Q: The target is a HicB-like antitoxin domain-containing protein: MKDHYTVEVFWSDEDKGFIAFVHELEGCSAWGETREAALREVETAIGLWLEAAKEMGRQIPLPNPPALSFH

The starting binder is a nanobody: QVQLVESGGGLVQAGDSLRLSCAASGRFSSRGSWGWFRQALGKEREFVAVILGSGKDQYYTDSVKGRFTISRDNAKNTVYLQMNSLKPEDTAVYYCARDKHGFNIDLSLELLYDYWGQGTQVTVSS

Co-folded model of the target and the binder:
């Protein structure tokens, strides 16, 4: 299982909690009351996303970390 | 603990309409999607409809397009399925399902749904 994907965590006023969003995996996210809870939930979401992609025959995206700045 | 409870099923005649409801207990973010599935006697459960977290995107299996409409009310934690022009082929147990993660991939796959109702029977006589 590949687990080096990039995760962004941010507050959502609409959901009254934190959203953990996975950049390389379209539509892969999770919610939690704290940043830590959202990160914990997103690990489950990554697993389900990868299983769904396998069932659909989709190619699994490789990790694509942010580019380094040269300035 | 989250529970989903379907209601609104029953016995109707071909051409009739029914509206199914599914209410969830517990707390969900608005990002989660709702799905409806159905299982006819002796068949595997099949996808019927999905409405994504924002309520902007809805998808339907081909056999119900134009006849069924899925909608959601986030304030009530409820999803609806309006079923018009019912046919005997629509006879099945209808299940609602809820995704808590906010997936935006093919949500016709049952494995993507975290919570399921117990089902409500819809019977359409000819």
């Amino acid at each position: 299982m590949k687990d080096h994907y990039t995760v962004e965590v941010f507050w959502s006023d609409e959901d009254k909690g934190f959203i953990a969003f996975v950049h390389e995996l379209e539509g892969c996210s999770a919610w939690g009351e704290t940043r830590e809870a959202a990160l914990r939930e997103v690990e489950t979401a990554i697993g389900l996303w990868l299983e769904a992609a396998k069932e659909m025959g989709r190619q699994i995206p490789l990790p694509n970390p942010p580019a380094l700045s040269f300035h | 603990q989250v529970q989903l409870v379907e209601s609104g099923g029953g016995l109707v005649q071909a051409g009739d309409s029914l509206r199914l409801s599914c209410a969830a207990s517990g707390r969900f973010s608005s990002r989660g999607s709702w799905g409806w599935f159905r299982q006819a006697l002796g068949k595997e459960r099949e996808f019927v409809a999905v409405i994504l977290g924002s309520g902007k995107d809805q998808y339907y299996t081909d056999s119900v397009k134009g006849r069924f409409t899925i909608s959601r009310d986030n304030a009530k934690n409820t999803v609806y399925l309006q079923m018009n022009s019912l046919k005997p082929e629509d006879t099945a147990v209808y299940y609602c399902a809820r995704d808590k993660h906010g997936f935006n991939i093919d949500l016709s796959l049952e494995l993507l749904y975290d919570y399921w109702g117990q089902g409500t029977q819809v019977t359409v006589s000819s």

How does it sit on the target?

A: The structures and binding effects are all predictions and may be mistaken. Numbering runs sequentially along each chain, not by an antibody scheme.

In CDR3, F103, I105, L109, L111 and L112 cover a largely hydrophobic helical face that includes target L48, W49 and A52. K100 forms a salt bridge with target E41, and the loop's backbone hydrogen-bonds to target G27. CDR1 lies against target D15, I19 and W31.

Q: The first trial is D99S/F103V/N104D/L111F. F103 touches target A45, L48 and W49 and, like N104, bonds to target G27. L111 touches target E51 and A52, while D99 has no stable contact. Do these edits impair binding?

A: No, predicted binding improves, and this becomes the baseline. V103 keeps the packing but loses its backbone bond, D104 keeps its own, and S99 stays out of contact. F111 adds target L48 and E55. Its wider coverage may help, though no edit is isolated.

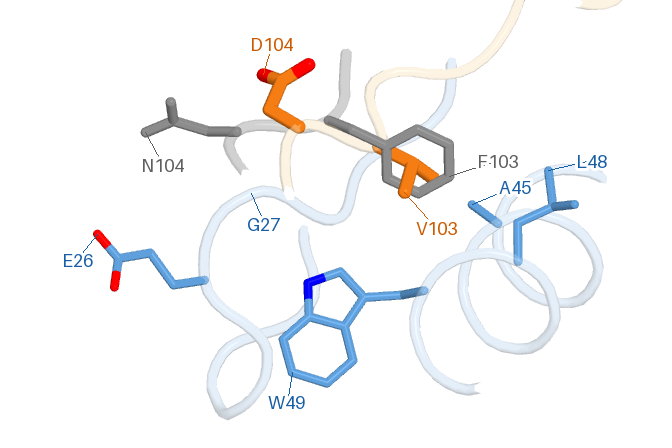
F103V/N104D near target G27, L48 and W49, with old side chains gray, new ones orange and target residues blue. Throughout, dashed lines are the polar contacts of just the one model drawn; the text goes by what most predictions agree on, which may be fewer bonds.

Q: S30 bonds to target D15, H101 to target E41, and G102 to the backbone of target S29. After S30R/H101V/G102L, does binding go down?

A: Yes, it is predicted to fall. No reliable pose emerges, so contacts cannot explain why.

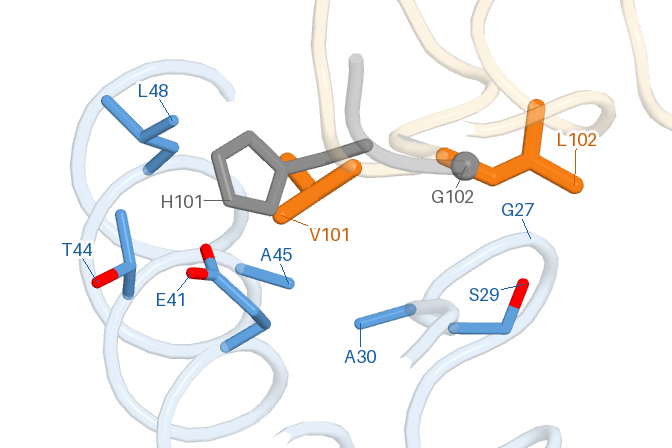
H101V/G102L near target S29, E41 and L48.

Q: L112 rests on target L48. Does L112S favour or disfavour binding?

A: It disfavours predicted binding. The pose is uncertain, so lost hydrophobic packing is only a possible cause.

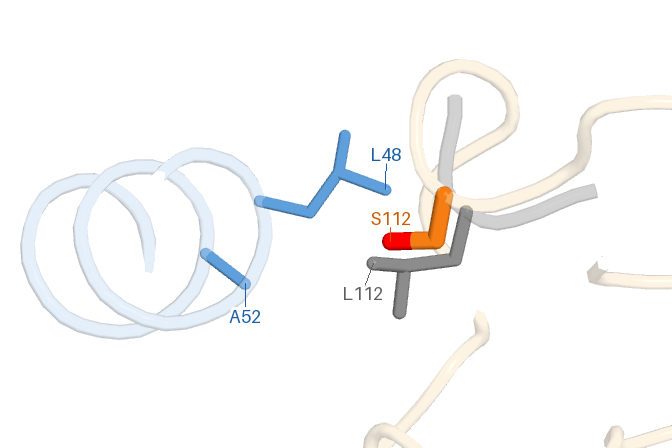
L112S near target L48 and A52.

Q: Binder S29 touches target D15 and W31, H101 and I105 lie along the helix, and G102 pairs with target S29. Does S29R/H101Y/G102S/I105L impair binding?

A: Yes, modelled binding is impaired. R29 bonds to target W31, Y101 adds target A30, and S102 adds a bond to target S29. However, L105 misses target R58, and binder S30 loses its bonds to target D15. The losses may outweigh the gains, but no single cause stands out.

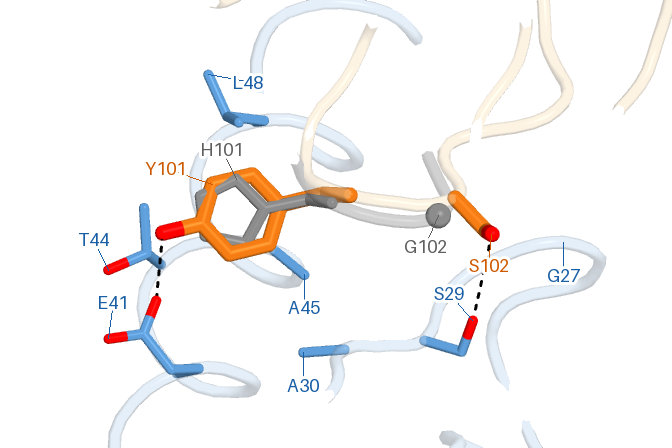
H101Y/G102S near target S29, A30 and E41.

Q: Binder S29 and S30 contact target D15, K100 pairs with target E41, and G102 makes only its backbone bond. Does binding drop with S29T/S30V/K100N/G102N?

A: Yes, it is expected to drop. T29 and V30 still reach target D15, and N102 adds a bond to target S29, but N100 only grazes target E41. Losing that charge pair is a plausible cause, untested alone.

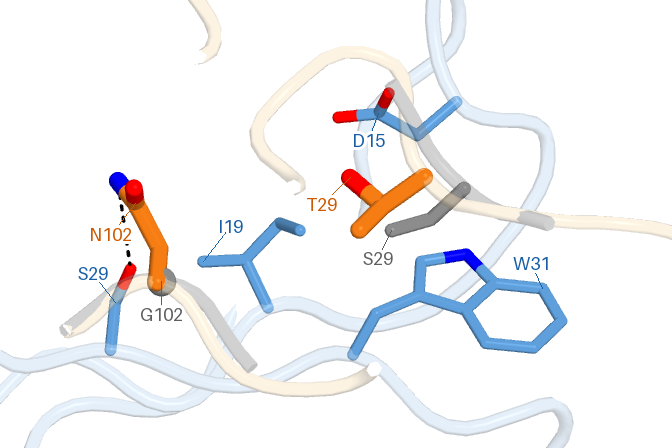
G102N/S29T near target D15, S29 and W31.

Q: G102 has no side chain to pack, V103 sits on target A45, L48 and W49, and D106 touches target M56. Is G102F/V103I/D106G favourable or unfavourable?

A: It is strongly favourable in the prediction and becomes the baseline. F102 keeps the backbone bond and lies across target S29, A30 and W31. I103 holds the same site, while G106 makes little contact. The ring's added packing may contribute, though the three edits share the result.

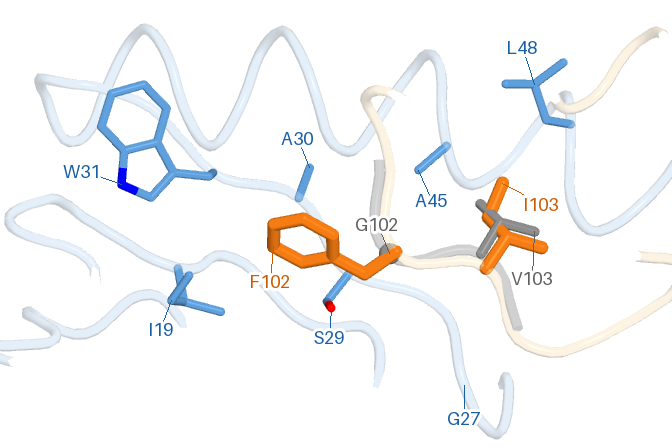
V103I/G102F near target S29, W31 and L48.

Q: Here L112 touches target L48 and A52. Does L112S impair this baseline's binding?

A: Yes, predicted binding suffers greatly. S112 has no lasting contact, and neighbouring F111 loses target L48. Leucine probably both covers the hydrophobic helix and supports that ring, which small, polar serine cannot do.

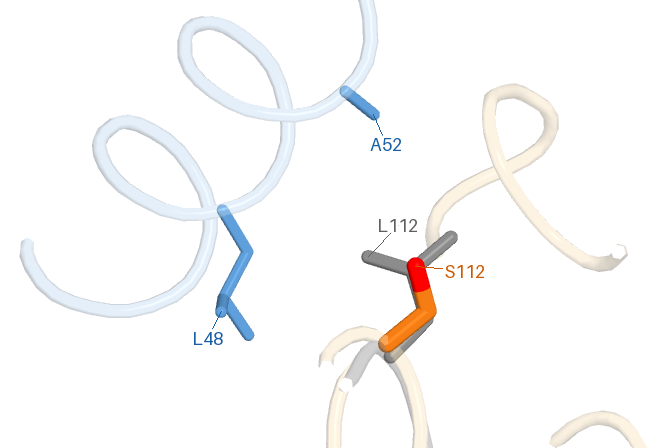
L112S beside target L48 and A52.

Q: R31 lies against target D15 and forms a salt bridge with it. Does binding go down after R31K?

A: Yes, computed binding goes down. K31 keeps the charge but scarcely reaches target D15. Arginine's longer reach and broader charged group probably suit this geometry better.

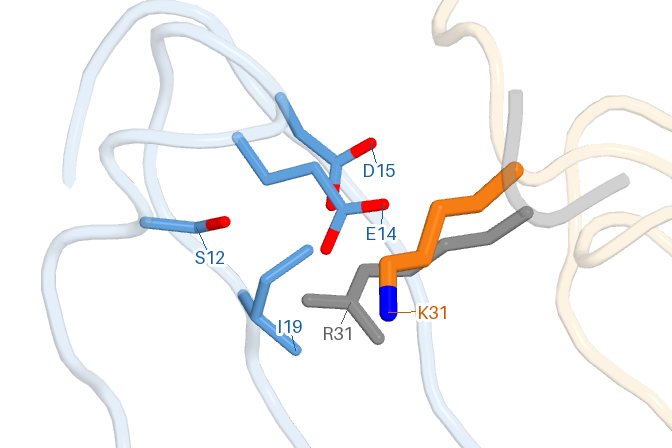
R31K near target E14, D15 and I19.

Q: I103 nestles against target A45, L48 and W49. Does I103T favour or disfavour binding?

A: It heavily disfavours predicted binding. T103 gains a backbone bond to target G27 but loses the packing. Its hydroxyl is likely a poor match for this nonpolar patch.

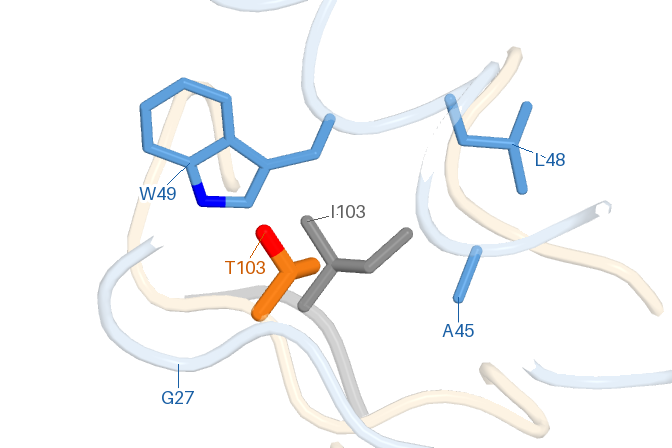
I103T near target G27, A45, L48 and W49.

Q: R31 pairs with target D15, and L109 covers target A52, E55 and M56. Does R31T/L109Y impair binding?

A: Yes, modelled binding weakens. Y109 touches the same residues as leucine, while T31 gives up the salt bridge. That loss resembles R31K and may be responsible, although tyrosine could contribute.

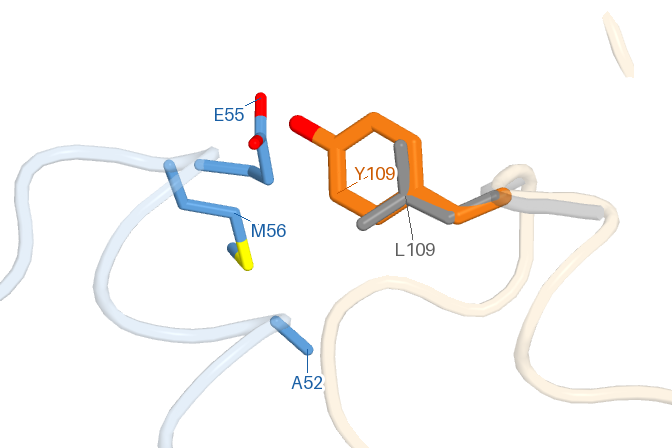
L109Y near target A52, E55 and M56.

Q: F102 spans target S29, A30 and W31, and I103 meets target A45, L48 and W49. Does binding fall with F102Q/I103V?

A: No, it is predicted to rise, giving a new baseline. V103 retains the helix contacts. Q102 keeps the backbone bond, touches target G27 and S29, and adds a hydrogen bond to the latter, so its amide may suit this strand edge. CDR1 also changes: R27 gains target K16 and W31, while R31 loses its salt bridge, apparently dispensable here.

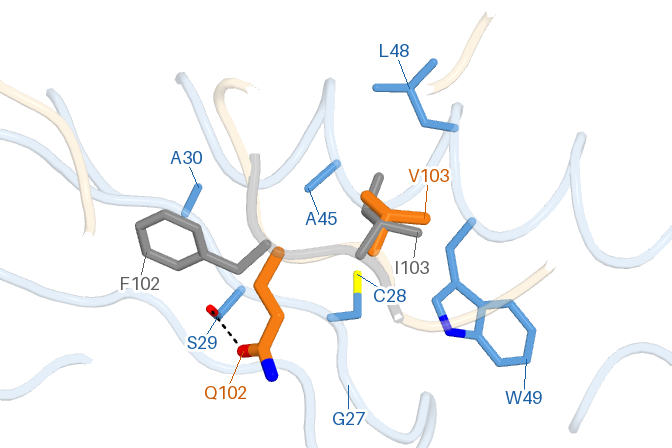
F102Q/I103V near target G27, S29, L48 and W49.

Q: Binder S29 bonds to target D15 and touches target W31. Does S29Y help or hinder binding?

A: It helps predicted binding and is carried forward. Y29 spreads over target D15, I19, S29, A30 and W31, and hydrogen-bonds to target S29. The ring probably fills strand surface, partly covered earlier by F102, that serine is too small to reach.

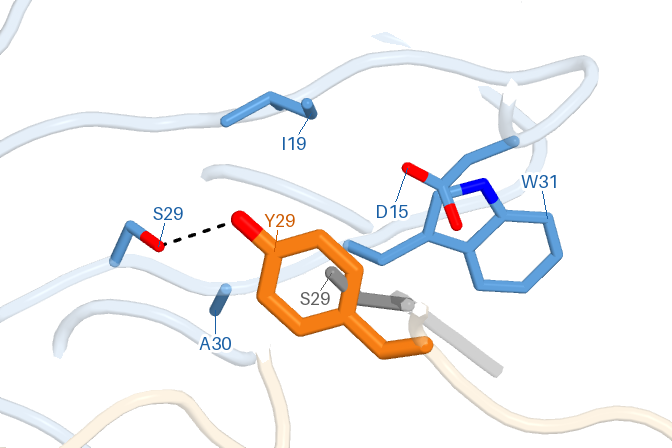
S29Y near target D15, I19, S29 and W31.

Q: R27 touches target W31, Q102 bonds to target S29, and D104 pairs with target G27. Does R27M/Q102M/D104K impair binding?

A: Yes, severely, according to the prediction. Packing and backbone bonds persist, and R31 regains its salt bridge, but M102 lacks glutamine's extra hydrogen bond. That and the altered charges may matter, though the contacts hardly explain so large a drop.

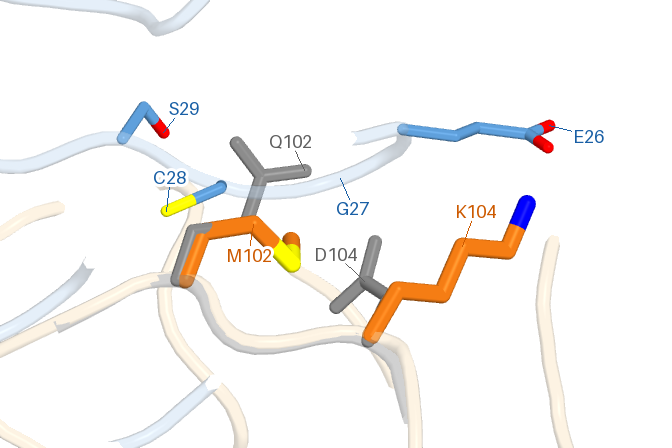
Q102M/D104K near target E26, G27 and S29.

Q: Y29 and Q102 both bond to target S29, F111 covers target L48, E51, A52 and E55, and G55 makes no stable contact. Does binding decline after Y29S/G55E/Q102M/F111K?

A: Yes, computed binding declines sharply. M102 takes over much of the strand packing, K111 forms salt bridges with target E51 and E55, and binder E55 stays out of contact. These gains probably cannot repay losing both rings and the side-chain bonds to target S29.

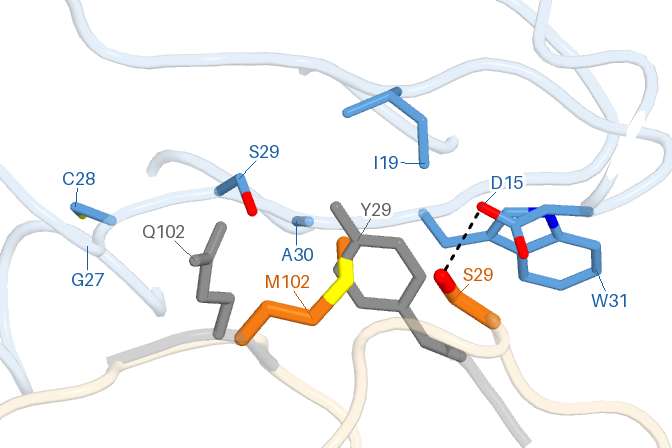
Q102M/Y29S near target I19, S29 and W31.

Q: Y29 and Q102 hold the target's strand, while V103 and F111 share target L48. Does Y29F/Q102F/V103I/F111Y favour or disfavour binding?

A: It strongly disfavours modelled binding. F29 touches only target W31, F102 covers target S29, A30 and W31, and I103 packs as valine does. Y111 bonds to target E55 but loses target A52. Since F102 and I103 belong to an earlier baseline, context seems important: the rings at 29 and 102 may compete, and neither side chain can hydrogen-bond to target S29.

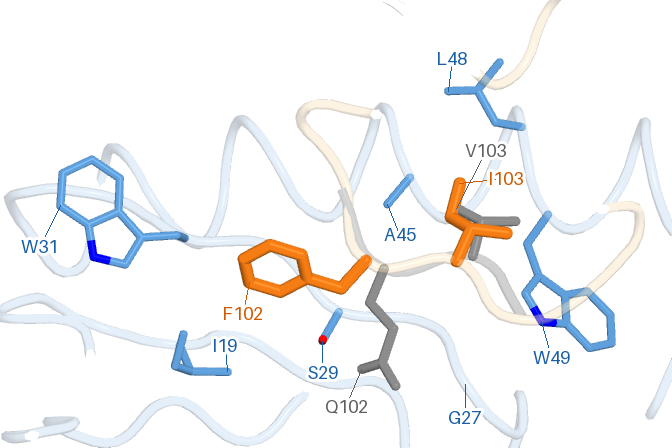
Q102F/V103I near target S29, W31 and L48.

Q: R27 leans on target W31, and F111 on target L48, E51, A52 and E55. Does R27K/F111R impair binding?

A: No, predicted binding is about level, and the baseline stays. K27 keeps its contact and bonds to the backbone of target D15. R111 forms salt bridges with target E51 and E55, which may offset the lost ring packing.

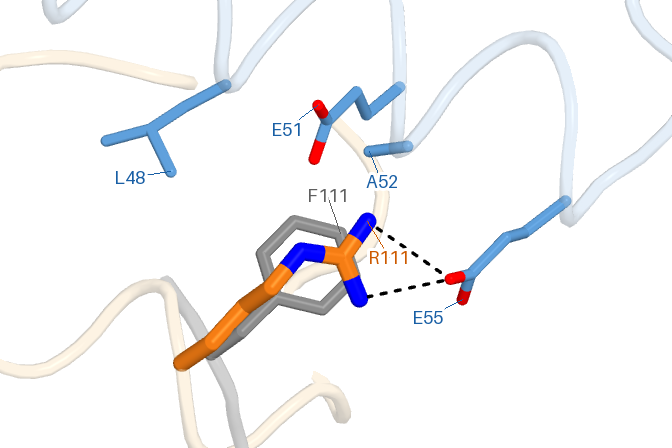
F111R near target L48, E51, A52 and E55.

Q: I105 touches target W49, A53 and R58, and F111 stretches from target L48 to E55. Does binding go down with I105G/F111V?

A: Yes, it is expected to go down. G105 merely brushes target A52, and V111 keeps only target L48. The smaller residues probably leave too much helix uncovered.

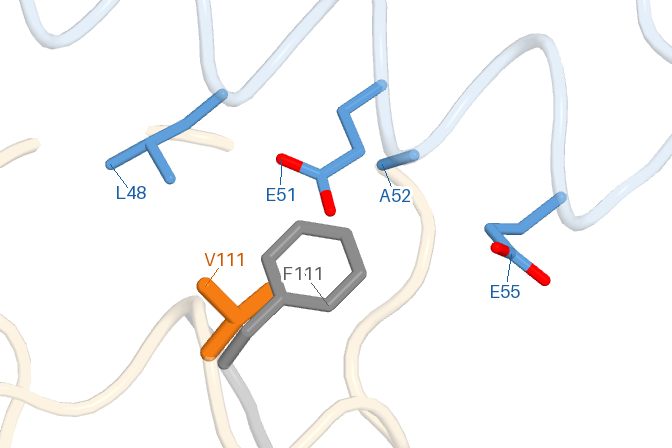
F111V near target L48, E51, A52 and E55.

Q: Which design comes out best overall?

A: The baseline reached with S29Y: QVQLVESGGGLVQAGDSLRLSCAASGRFYSRGSWGWFRQALGKEREFVAVILGSGKDQYYTDSVKGRFTISRDNAKNTVYLQMNSLKPEDTAVYYCARSKHQVDIGLSLEFLYDYWGQGTQVTVSS

It carries S29Y/D99S/G102Q/F103V/N104D/D106G/L111F and is predicted to bind far better than the start, with a confidently modelled interface.

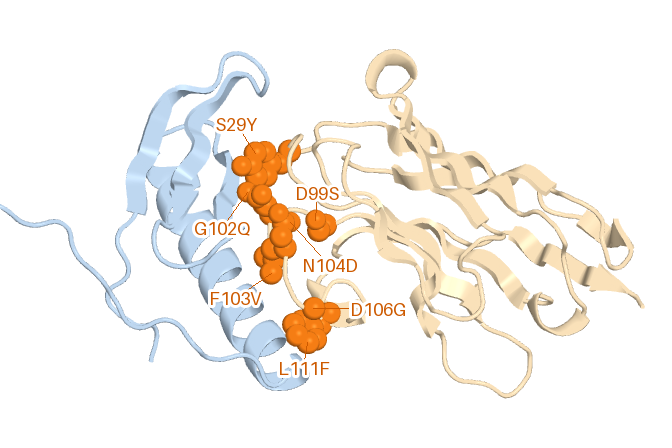
The final complex, with the target pale blue, the binder pale orange and side chains that differ from the start as orange spheres.

Q: What does this target want from a binder?

A: The predictions favour hydrophobic cover around target L48, W49 and A52, most clearly valine or isoleucine at binder position 103 and leucine at 112, supported by I105 and L109. Position 111 suits phenylalanine, though arginine paired with the nearby glutamates appears tolerated alongside R27K.

On the strands, they favour tyrosine at binder position 29 together with glutamine at 102, both hydrogen-bonded to target S29. The best design also keeps K100 and H101 against target E41, and the backbone of D104 paired with target G27.

They argue against small polar residues at 103 or 112, shrinking 105 and 111 together, and replacing R31 where it pairs with target D15. An added hydrogen bond should not be counted on to repay lost hydrophobic packing.